# Editing a nanobody against a DUF433 protein

The target was a DUF433 domain-containing protein from Planctomycetia.

Target sequence: MPTKTETQYHHLEPRPGSNYRQLFLKGRRIRAAVVDEAIHGPDPFTPEEFASEYQVPLEAVREALEYVAQNRPLIEQERDHEAARLRARGLGGPTQG

Starting nanobody, numbered sequentially along its chain: QVQLQESGGGLVQAGGSLRLSCTVSGRGFFTGATGWFRQAAGKGREFVAAMITSIGSTYHTDSVKGRFTISKDSAKNTMYLQMNSLKPEDTAVYYCAHRLGPSVTDDPDDYDNWGQGTQVTVSS

Structure prediction before any mutation:
Amino acid sequence: MPTKTETQYHHLEPRPGSNYRQLFLKGRRIRAAVVDEAIHGPDPFTPEEFASEYQVPLEAVREALEYVAQNRPLIEQERDHEAARLRARGLGGPTQG
Amino acid sequence: QVQLQESGGGLVQAGGSLRLSCTVSGRGFFTGATGWFRQAAGKGREFVAAMITSIGSTYHTDSVKGRFTISKDSAKNTMYLQMNSLKPEDTAVYYCAHRLGPSVTDDPDDYDNWGQGTQVTVSS
Repeated sequence: MPTKTETQYHHLEPRPGSNYRQLFLKGRRIRAAVVDEAIHGPDPFTPEEFASEYQVPLEAVREALEYVAQNRPLIEQERDHEAARLRARGLGGPTQG
Repeated sequence: QVQLQESGGGLVQAGGSLRLSCTVSGRGFFTGATGWFRQAAGKGREFVAAMITSIGSTYHTDSVKGRFTISKDSAKNTMYLQMNSLKPEDTAVYYCAHRLGPSVTDDPDDYDNWGQGTQVTVSS
């Protein structure tokens, strides 16, 4: 039986059976790391824009950002594991379009 | 709000062609992967093809490589699936799907947003 989450987050949850130990937005298939990347990436959302676009509470976005800041080693490890797993399935390299 | 709308399905003879379109509202078109799944009667949803829209990287399942091409028109927030050399086994409801994230996956459980589907029927 998985251990209970130690987090105090109200809008994040684990996704049992997924390839990720990090938390997801509650009820969605969106990892906390992906929210962080959307806001800090090259064409960034504001937290308010993200919340509106994906119809999640603004507090969910803020919790995801705090969670990522508190869990960077796990986030980096899972990014590396994802890249390796998808490459092994033939999805890791780009196809020229 | 991210919404997906498919069009372009229909009935076509084996060996023929169809082009499916998926319009993605909002900024979601540029911030993840958008792709196509298909579901034949009585079966689960099967990955067909997807694109990481911001960089244009494309991925196709083996059974459609060389026959189907995924492309985009960013000015129209639209992704296309050009389907050539169609076979009766390509008959299915085709769904457009979107996920946030830096990669394509062939698992429908990883896609958060879905269109309503468009029927493609390939007759002998």

Every structure and outcome here was computed rather than measured, with binding judged by how a prediction model scored each interface.

## The CDR3 loop and its surroundings

We begin with the nanobody edits G26A/Y111V, which ranked far lower than the starting design. G26 in CDR1 had only grazed target E53, and Y111 in CDR3 had only grazed target R29. The mutant could not be placed confidently on the target. Such faint contacts did not explain the drop, although either residue may have helped to shape its loop.

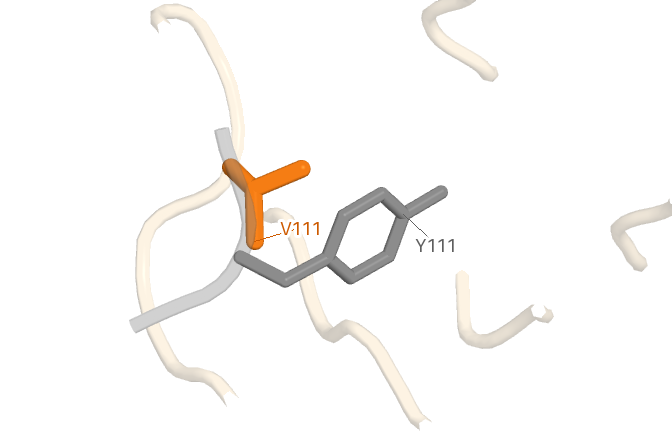
The Y111V edit, with the old side chain gray and the new one orange; target residues are blue in close-ups, but none is near enough here. In every panel, a dashed line is a polar contact in that particular model; a bond that most other predictions lack is treated as absent in the text.

H98D/S103F, both in CDR3, brought a large predicted loss. H98 had lightly touched target Y54, while S103 had hydrogen-bonded to target E82. Phenylalanine had no hydroxyl to keep that bond, and aspartate added a negative charge at the base of the loop. With no reliable pose, either remained a possible cause.

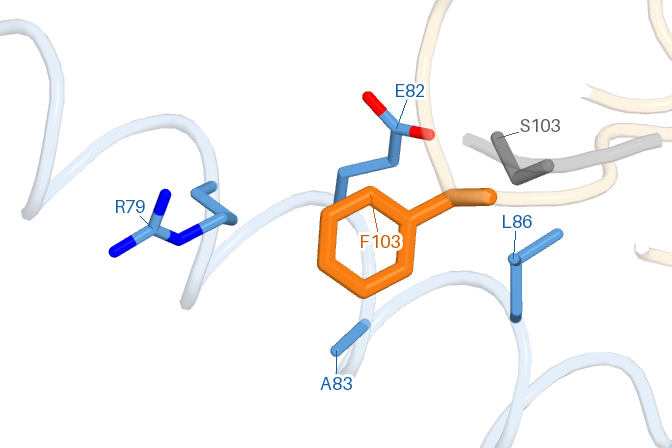
S103F with target R79, E82, A83 and L86.

S57I/P102Y was inferior by the score. S57 in CDR2 had brushed target T95, and P102 in CDR3 had brushed target E37. Both replacements were bulkier, and removing proline also released a constraint on the backbone, but the modelled complex was too uncertain to show what mattered.

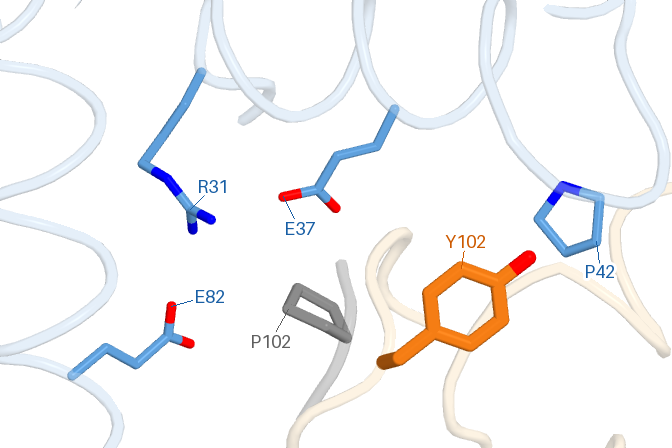
P102Y with target R31, E37, P42 and E82.

## CDR3 against the target's arginines

H98T/D106P was expected to reduce affinity. H98 had made little contact with target Y54, but D106 had lain against target R89 and L91 and formed a salt bridge with R89. Proline removed that charge and restricted the backbone. No dependable pose emerged to separate these effects from those of the threonine.

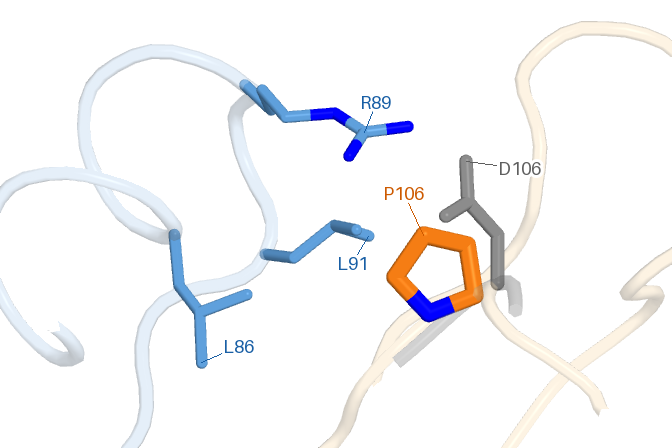
D106P with target L86, R89 and L91.

T58S/D106P also ranked lower than the start, and here there was a pose to inspect. Position 58 in CDR2 made no lasting contact as either threonine or serine. P106 still rested against target R89 and L91, but the salt bridge was gone. That suggested a role for the charge, although the proline was never tested alone.

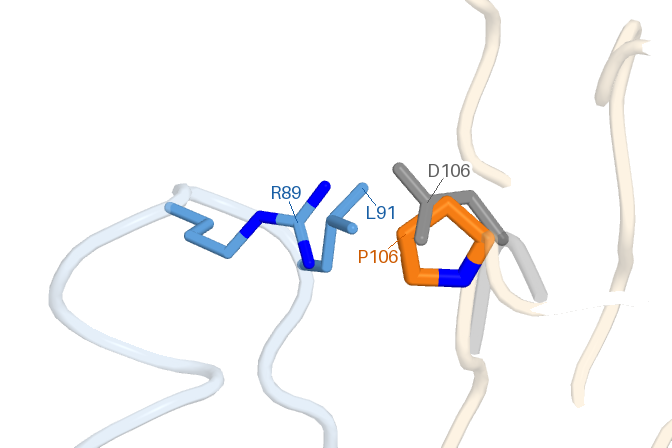
D106P beside target R89 and L91.

The single CDR3 edit D112E gave a predicted loss. D112 had formed a salt bridge with target R28, hydrogen-bonded to the backbone of R29, and nestled against R29 and I30. Glutamate kept the charge and added a methylene group. The extra reach may have fitted this arrangement poorly, but the mutant's placement was too uncertain to tell.

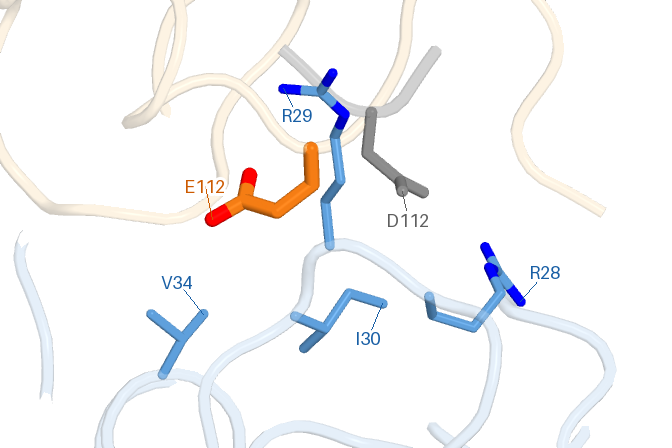
D112E with target R28, R29, I30 and V34.

T105S/D109E ranked higher, and both edits were carried forward in the best design so far. D109 had made a salt bridge with target R29 and used its backbone to hydrogen-bond to R15. The longer E109 formed salt bridges with both arginines. Position 105 stayed marginal, with threonine grazing target L91 and serine grazing L86 and L91, while nanobody V104 settled against L91. Better charge pairing was a plausible explanation, though neither edit was isolated.

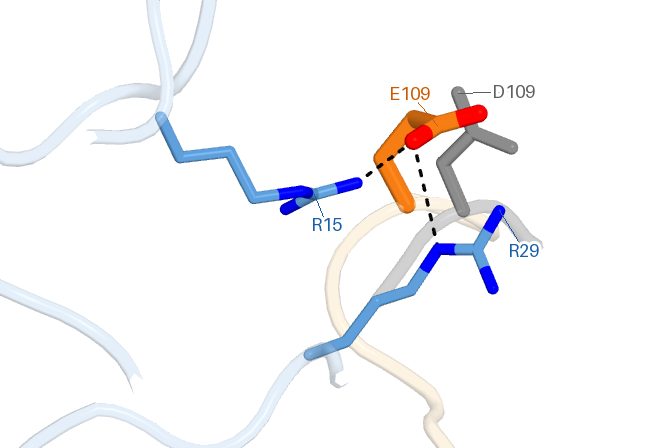
D109E with target R15 and R29.

On that new background, P102R/D106N was far inferior by the score. P102 had rested against target T95, and D106 had paired with target R89 while touching L91. The mutant had no trustworthy pose. Neutral asparagine could not preserve the salt bridge, and arginine replaced a rigid ring with a long, charged chain, so either might have unsettled CDR3.

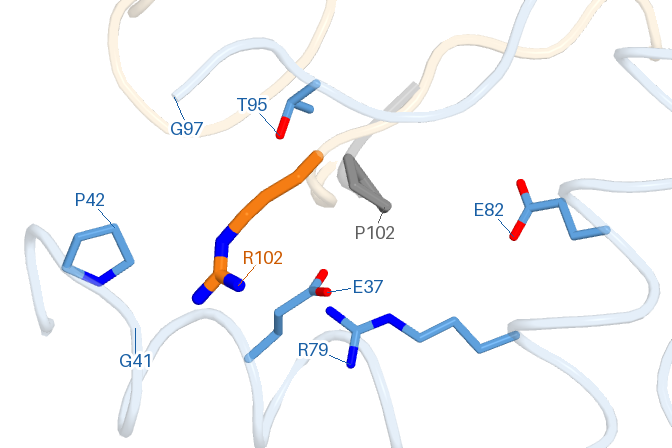
P102R with target residues including E37, R79, E82 and T95.

## CDR1 and the charged patch around target E82

T31L, in CDR1, was expected to reduce affinity. Both threonine and leucine lay against target F45, so the larger, more hydrophobic side chain found no new partner. Elsewhere, nanobody D112 stopped packing against target R29. Leucine may have nudged the nanobody out of position, but the local contacts gave no clear reason.

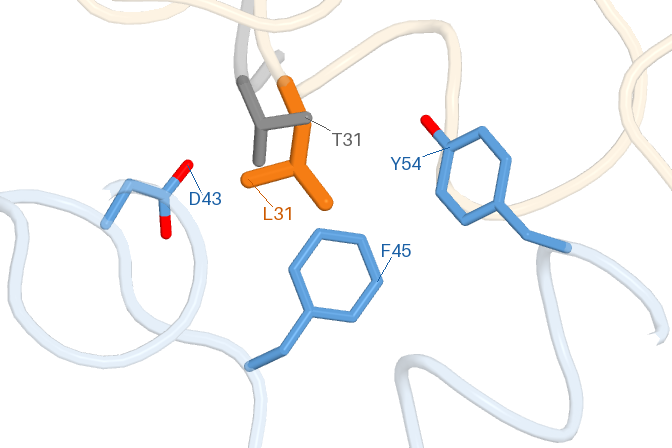
T31L with target D43, F45 and Y54.

G28A/G101R produced a predicted gain and became the best design so far. In CDR1, position 28 only skimmed target E53 and Y54, before and after. In CDR3, G101 had hardly reached target V34, whereas R101 formed salt bridges with the helical residues E37 and E82 and lay against E82. Those pairings probably outweighed its closeness to the positive target R31, although the alanine might also have contributed.

The surrounding contacts shifted too. Nanobody S105 came against target L86, and nanobody D110 approached the like charge of target E82. The backbone of nanobody R27 lost its hydrogen bond to target E53, and nanobody T31 and F47 drew away from target F45 and L91, respectively.

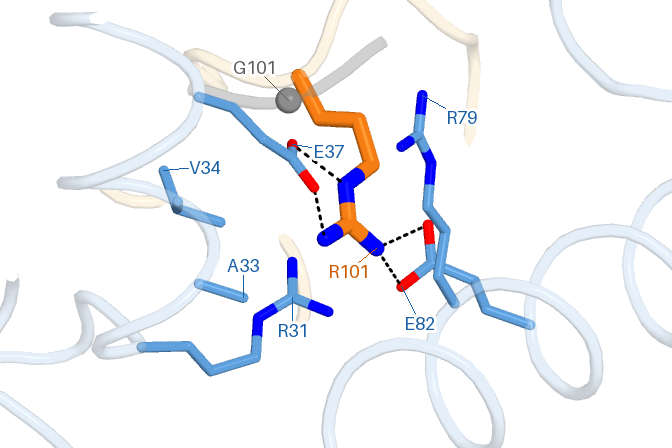
G101R with target R31, A33, V34, E37, R79 and E82.

R101S/S103F ranked lower than that design. S101 gave up the salt bridges to target E37 and E82, keeping only faint contact with R31 and E82. S103 had touched target G92, while F103 spread across A83, L86 and G93. Nanobody F47, Y59 and L100 also gained packing. Apparently the added contact did not make up for the lost charge pairs, though the phenylalanine may have carried its own cost.

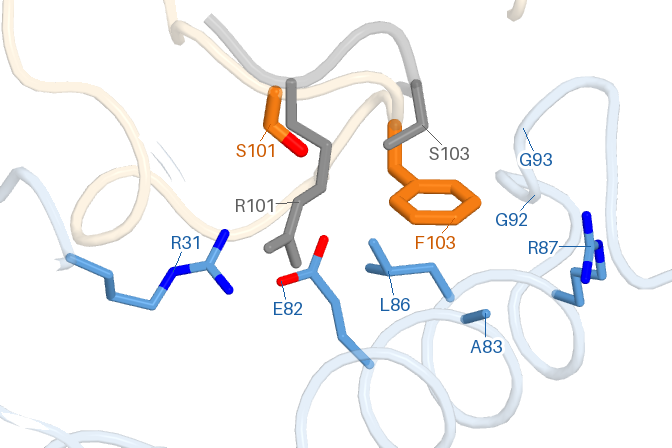
R101S/S103F with target residues including R31, E82, A83, L86, G92 and G93.

With V104M/D110K came a large predicted loss. V104 had only brushed target L86 and L91. D110 had hydrogen-bonded to target Y20 and formed a salt bridge with R85, despite sitting near E82. A lysine there could have turned attraction to R85 into repulsion, but no confident structure was available to check this or the methionine's part.

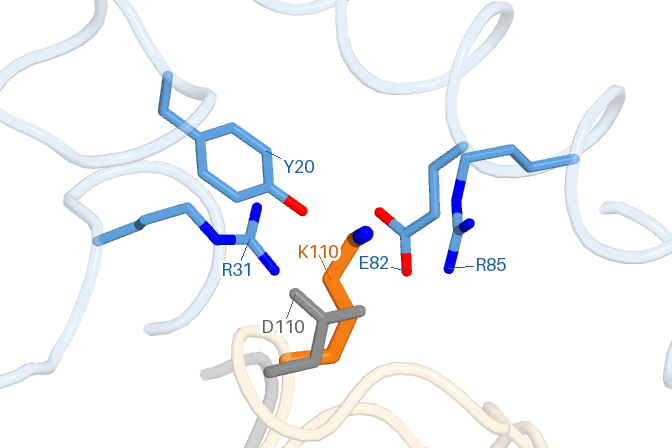
D110K with target Y20, R31, E82 and R85.

## CDR3 along the target's loops and helices

D112E, made on the current background, ranked far higher and was kept in the best design so far. By this point D112 had been packing only against target I30. E112 retained that contact, extended to V34 and formed a salt bridge with R31. Meanwhile, nanobody E109 settled against target S18 and hydrogen-bonded to it and to the backbone of N19.

Recall that this same edit had ranked lower on the starting design. Since then, the aspartate had lost its bonds to target R28 and R29, and nanobody R101 had arrived near target R31. A longer acid plausibly had less to disrupt and more positive charge to offset.

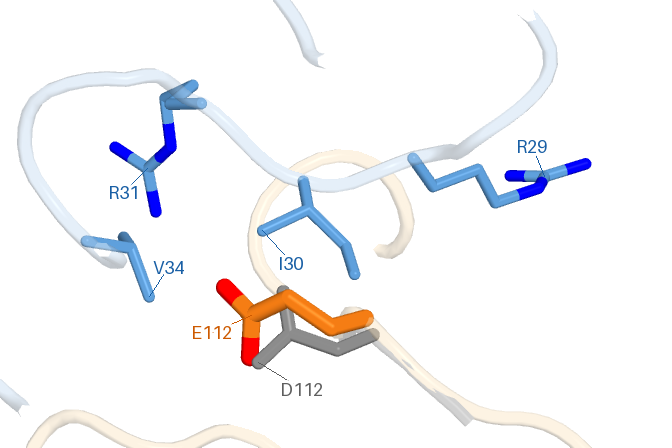
D112E with target R29, I30, R31 and V34.

L100G/D106E was expected to reduce affinity sharply. L100 had sat against a hydrophobic patch formed by target V34, F50 and Y54, whereas glycine scarcely reached V34 and Y54. E106 preserved the aspartate's contacts with target R89 and L91. Backbone hydrogen bonds formed from CDR1 to target E53, but nanobody E109 let go of target S18 and N19. The missing leucine seemed the likelier cause, without being tested separately.

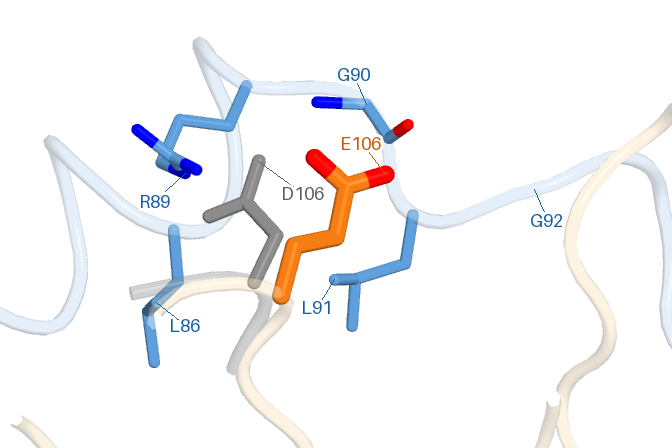
D106E with target L86, R89, G90, L91 and G92.

By the score, S103G/S105D was far inferior. Glycine loosened the contact that S103 had made with target G92. D105 stayed against target L86, as serine had, and gained a salt bridge with R85, but it also sat near the negative E82. Nanobody D110 picked up target R31, while nanobody E109 switched from target S18 and N19 to R15 and R29. The new salt bridges evidently did not compensate for the other changes.

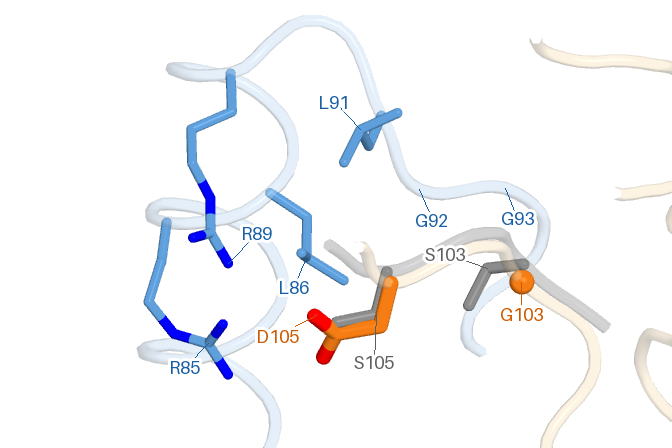
S103G/S105D with target R85, L86, R89, L91, G92 and G93.

I52T/S105F ranked far lower as well. I52 in CDR2 had skimmed target G92, G93 and P94, and threonine made no persistent contact. F105 extended the serine's contact with target L86 to E82 and R85. Nanobody R101 gained contact with target V34, and nanobody E109 again traded target S18 and N19 for R15 and R29. The bulky ring may have displaced CDR3, though the CDR2 edit could have shared responsibility.

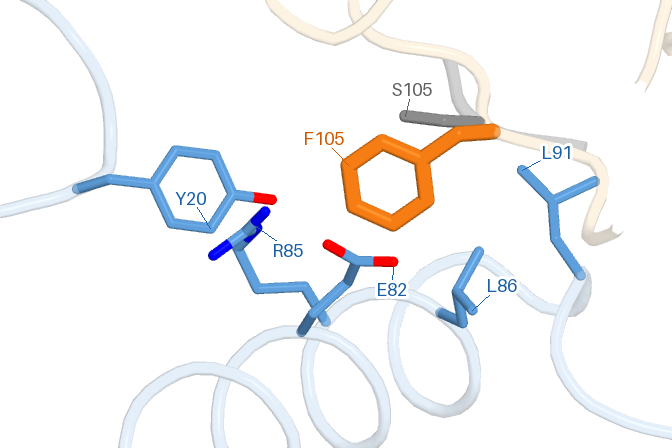
S105F with target Y20, E82, R85, L86 and L91.

R101E on its own caused a large predicted loss. The arginine had bridged target E37 and E82 and leaned on R79. Glutamate instead paired with target R31 and touched V34, but faced the like charge of E82. Nanobody E109 made the same switch of partners as before. This suggested that engaging the target's acids here mattered more than relieving repulsion from its R31.

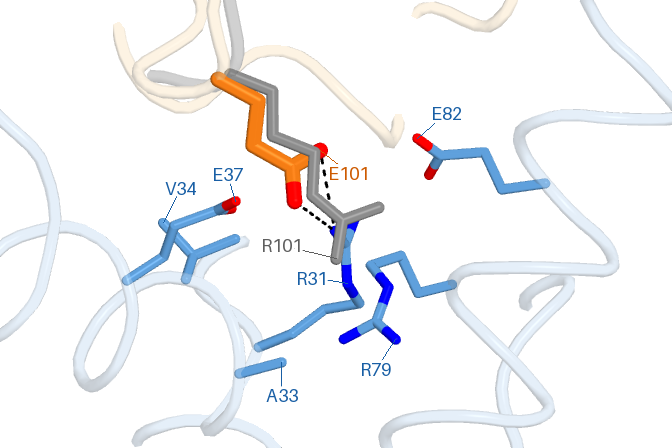
R101E with target R31, A33, V34, E37, R79 and E82.

S105M/E112F was expected to reduce affinity greatly. S105 had touched target L86, and E112 had combined packing against target I30 and V34 with a salt bridge to R31. Both replacements were larger and hydrophobic, and phenylalanine could not supply that bridge. The complex was not modelled with confidence, so the cause remained open.

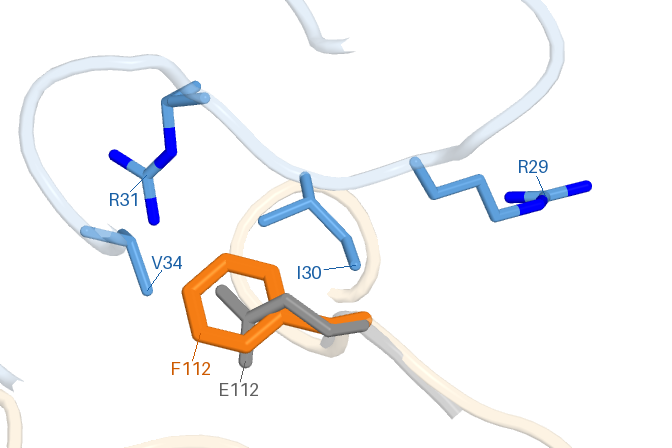
E112F laid onto the earlier design's pose, with target R29, I30, R31 and V34.

R101Y was far inferior by the score. Tyrosine lay against target E37 and R79 and hydrogen-bonded to R79, but the arginine's salt bridges to E37 and E82 were gone. Nanobody E109 also lost its hold on target S18 and N19. Together with the serine and glutamate mutants, this pointed to positive charge, more than bulk, as the useful property at position 101.

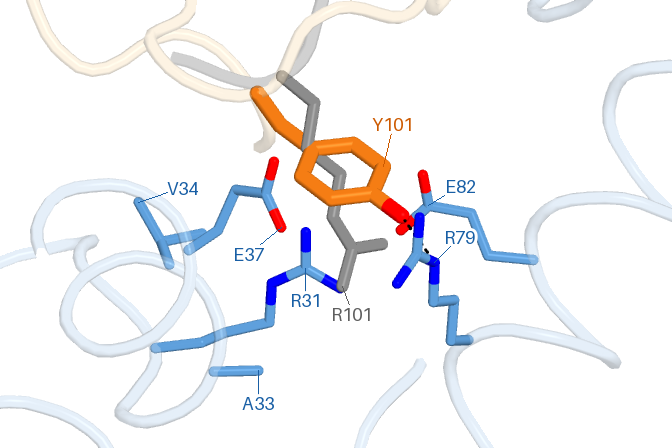
R101Y with target R31, A33, V34, E37, R79 and E82.

## The whole interface

The best design overall carried G28A/G101R/T105S/D109E/D112E. It ranked far higher than the start, and its interface was predicted with confidence.

Final nanobody: QVQLQESGGGLVQAGGSLRLSCTVSGRAFFTGATGWFRQAAGKGREFVAAMITSIGSTYHTDSVKGRFTISKDSAKNTMYLQMNSLKPEDTAVYYCAHRLRPSVSDDPEDYENWGQGTQVTVSS

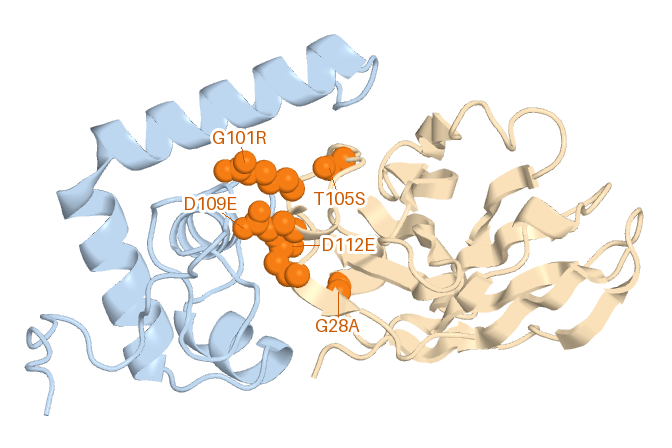
The final complex, with the target pale blue, the nanobody pale orange and the side chains that differ from the start as orange spheres.

So what did this target want from a binder? The predictions favored a CDR3 with precisely placed charges. Single edits gave the clearest support to arginine at 101, bridging target E37 and E82, and to glutamate at 112, reaching target R31. That glutamate was favored only once the other retained edits were present.

Paired edits gave more tentative support to a hydrophobic leucine at 100 against target V34, F50 and Y54, and to acids at 106 and 110 facing target R89 and R85. They also favored small serines at 103 and 105, and glutamate at 109, which ended up hydrogen-bonded to target S18 and N19. Outside CDR3, nanobody V2 lay against target E53 and Y54, R27 paired with target D43 and E49, and Y59 touched target L91, though none of these positions was varied.

The predictions disfavored replacing R101 or putting leucine at 31, along with mutants that stripped L100, removed the acids at 106, 110 or 112, or added bulk from 102 to 105. Extra contacts alone were a poor guide, since several mutants gained packing or salt bridges, disturbed the existing network and ranked lower.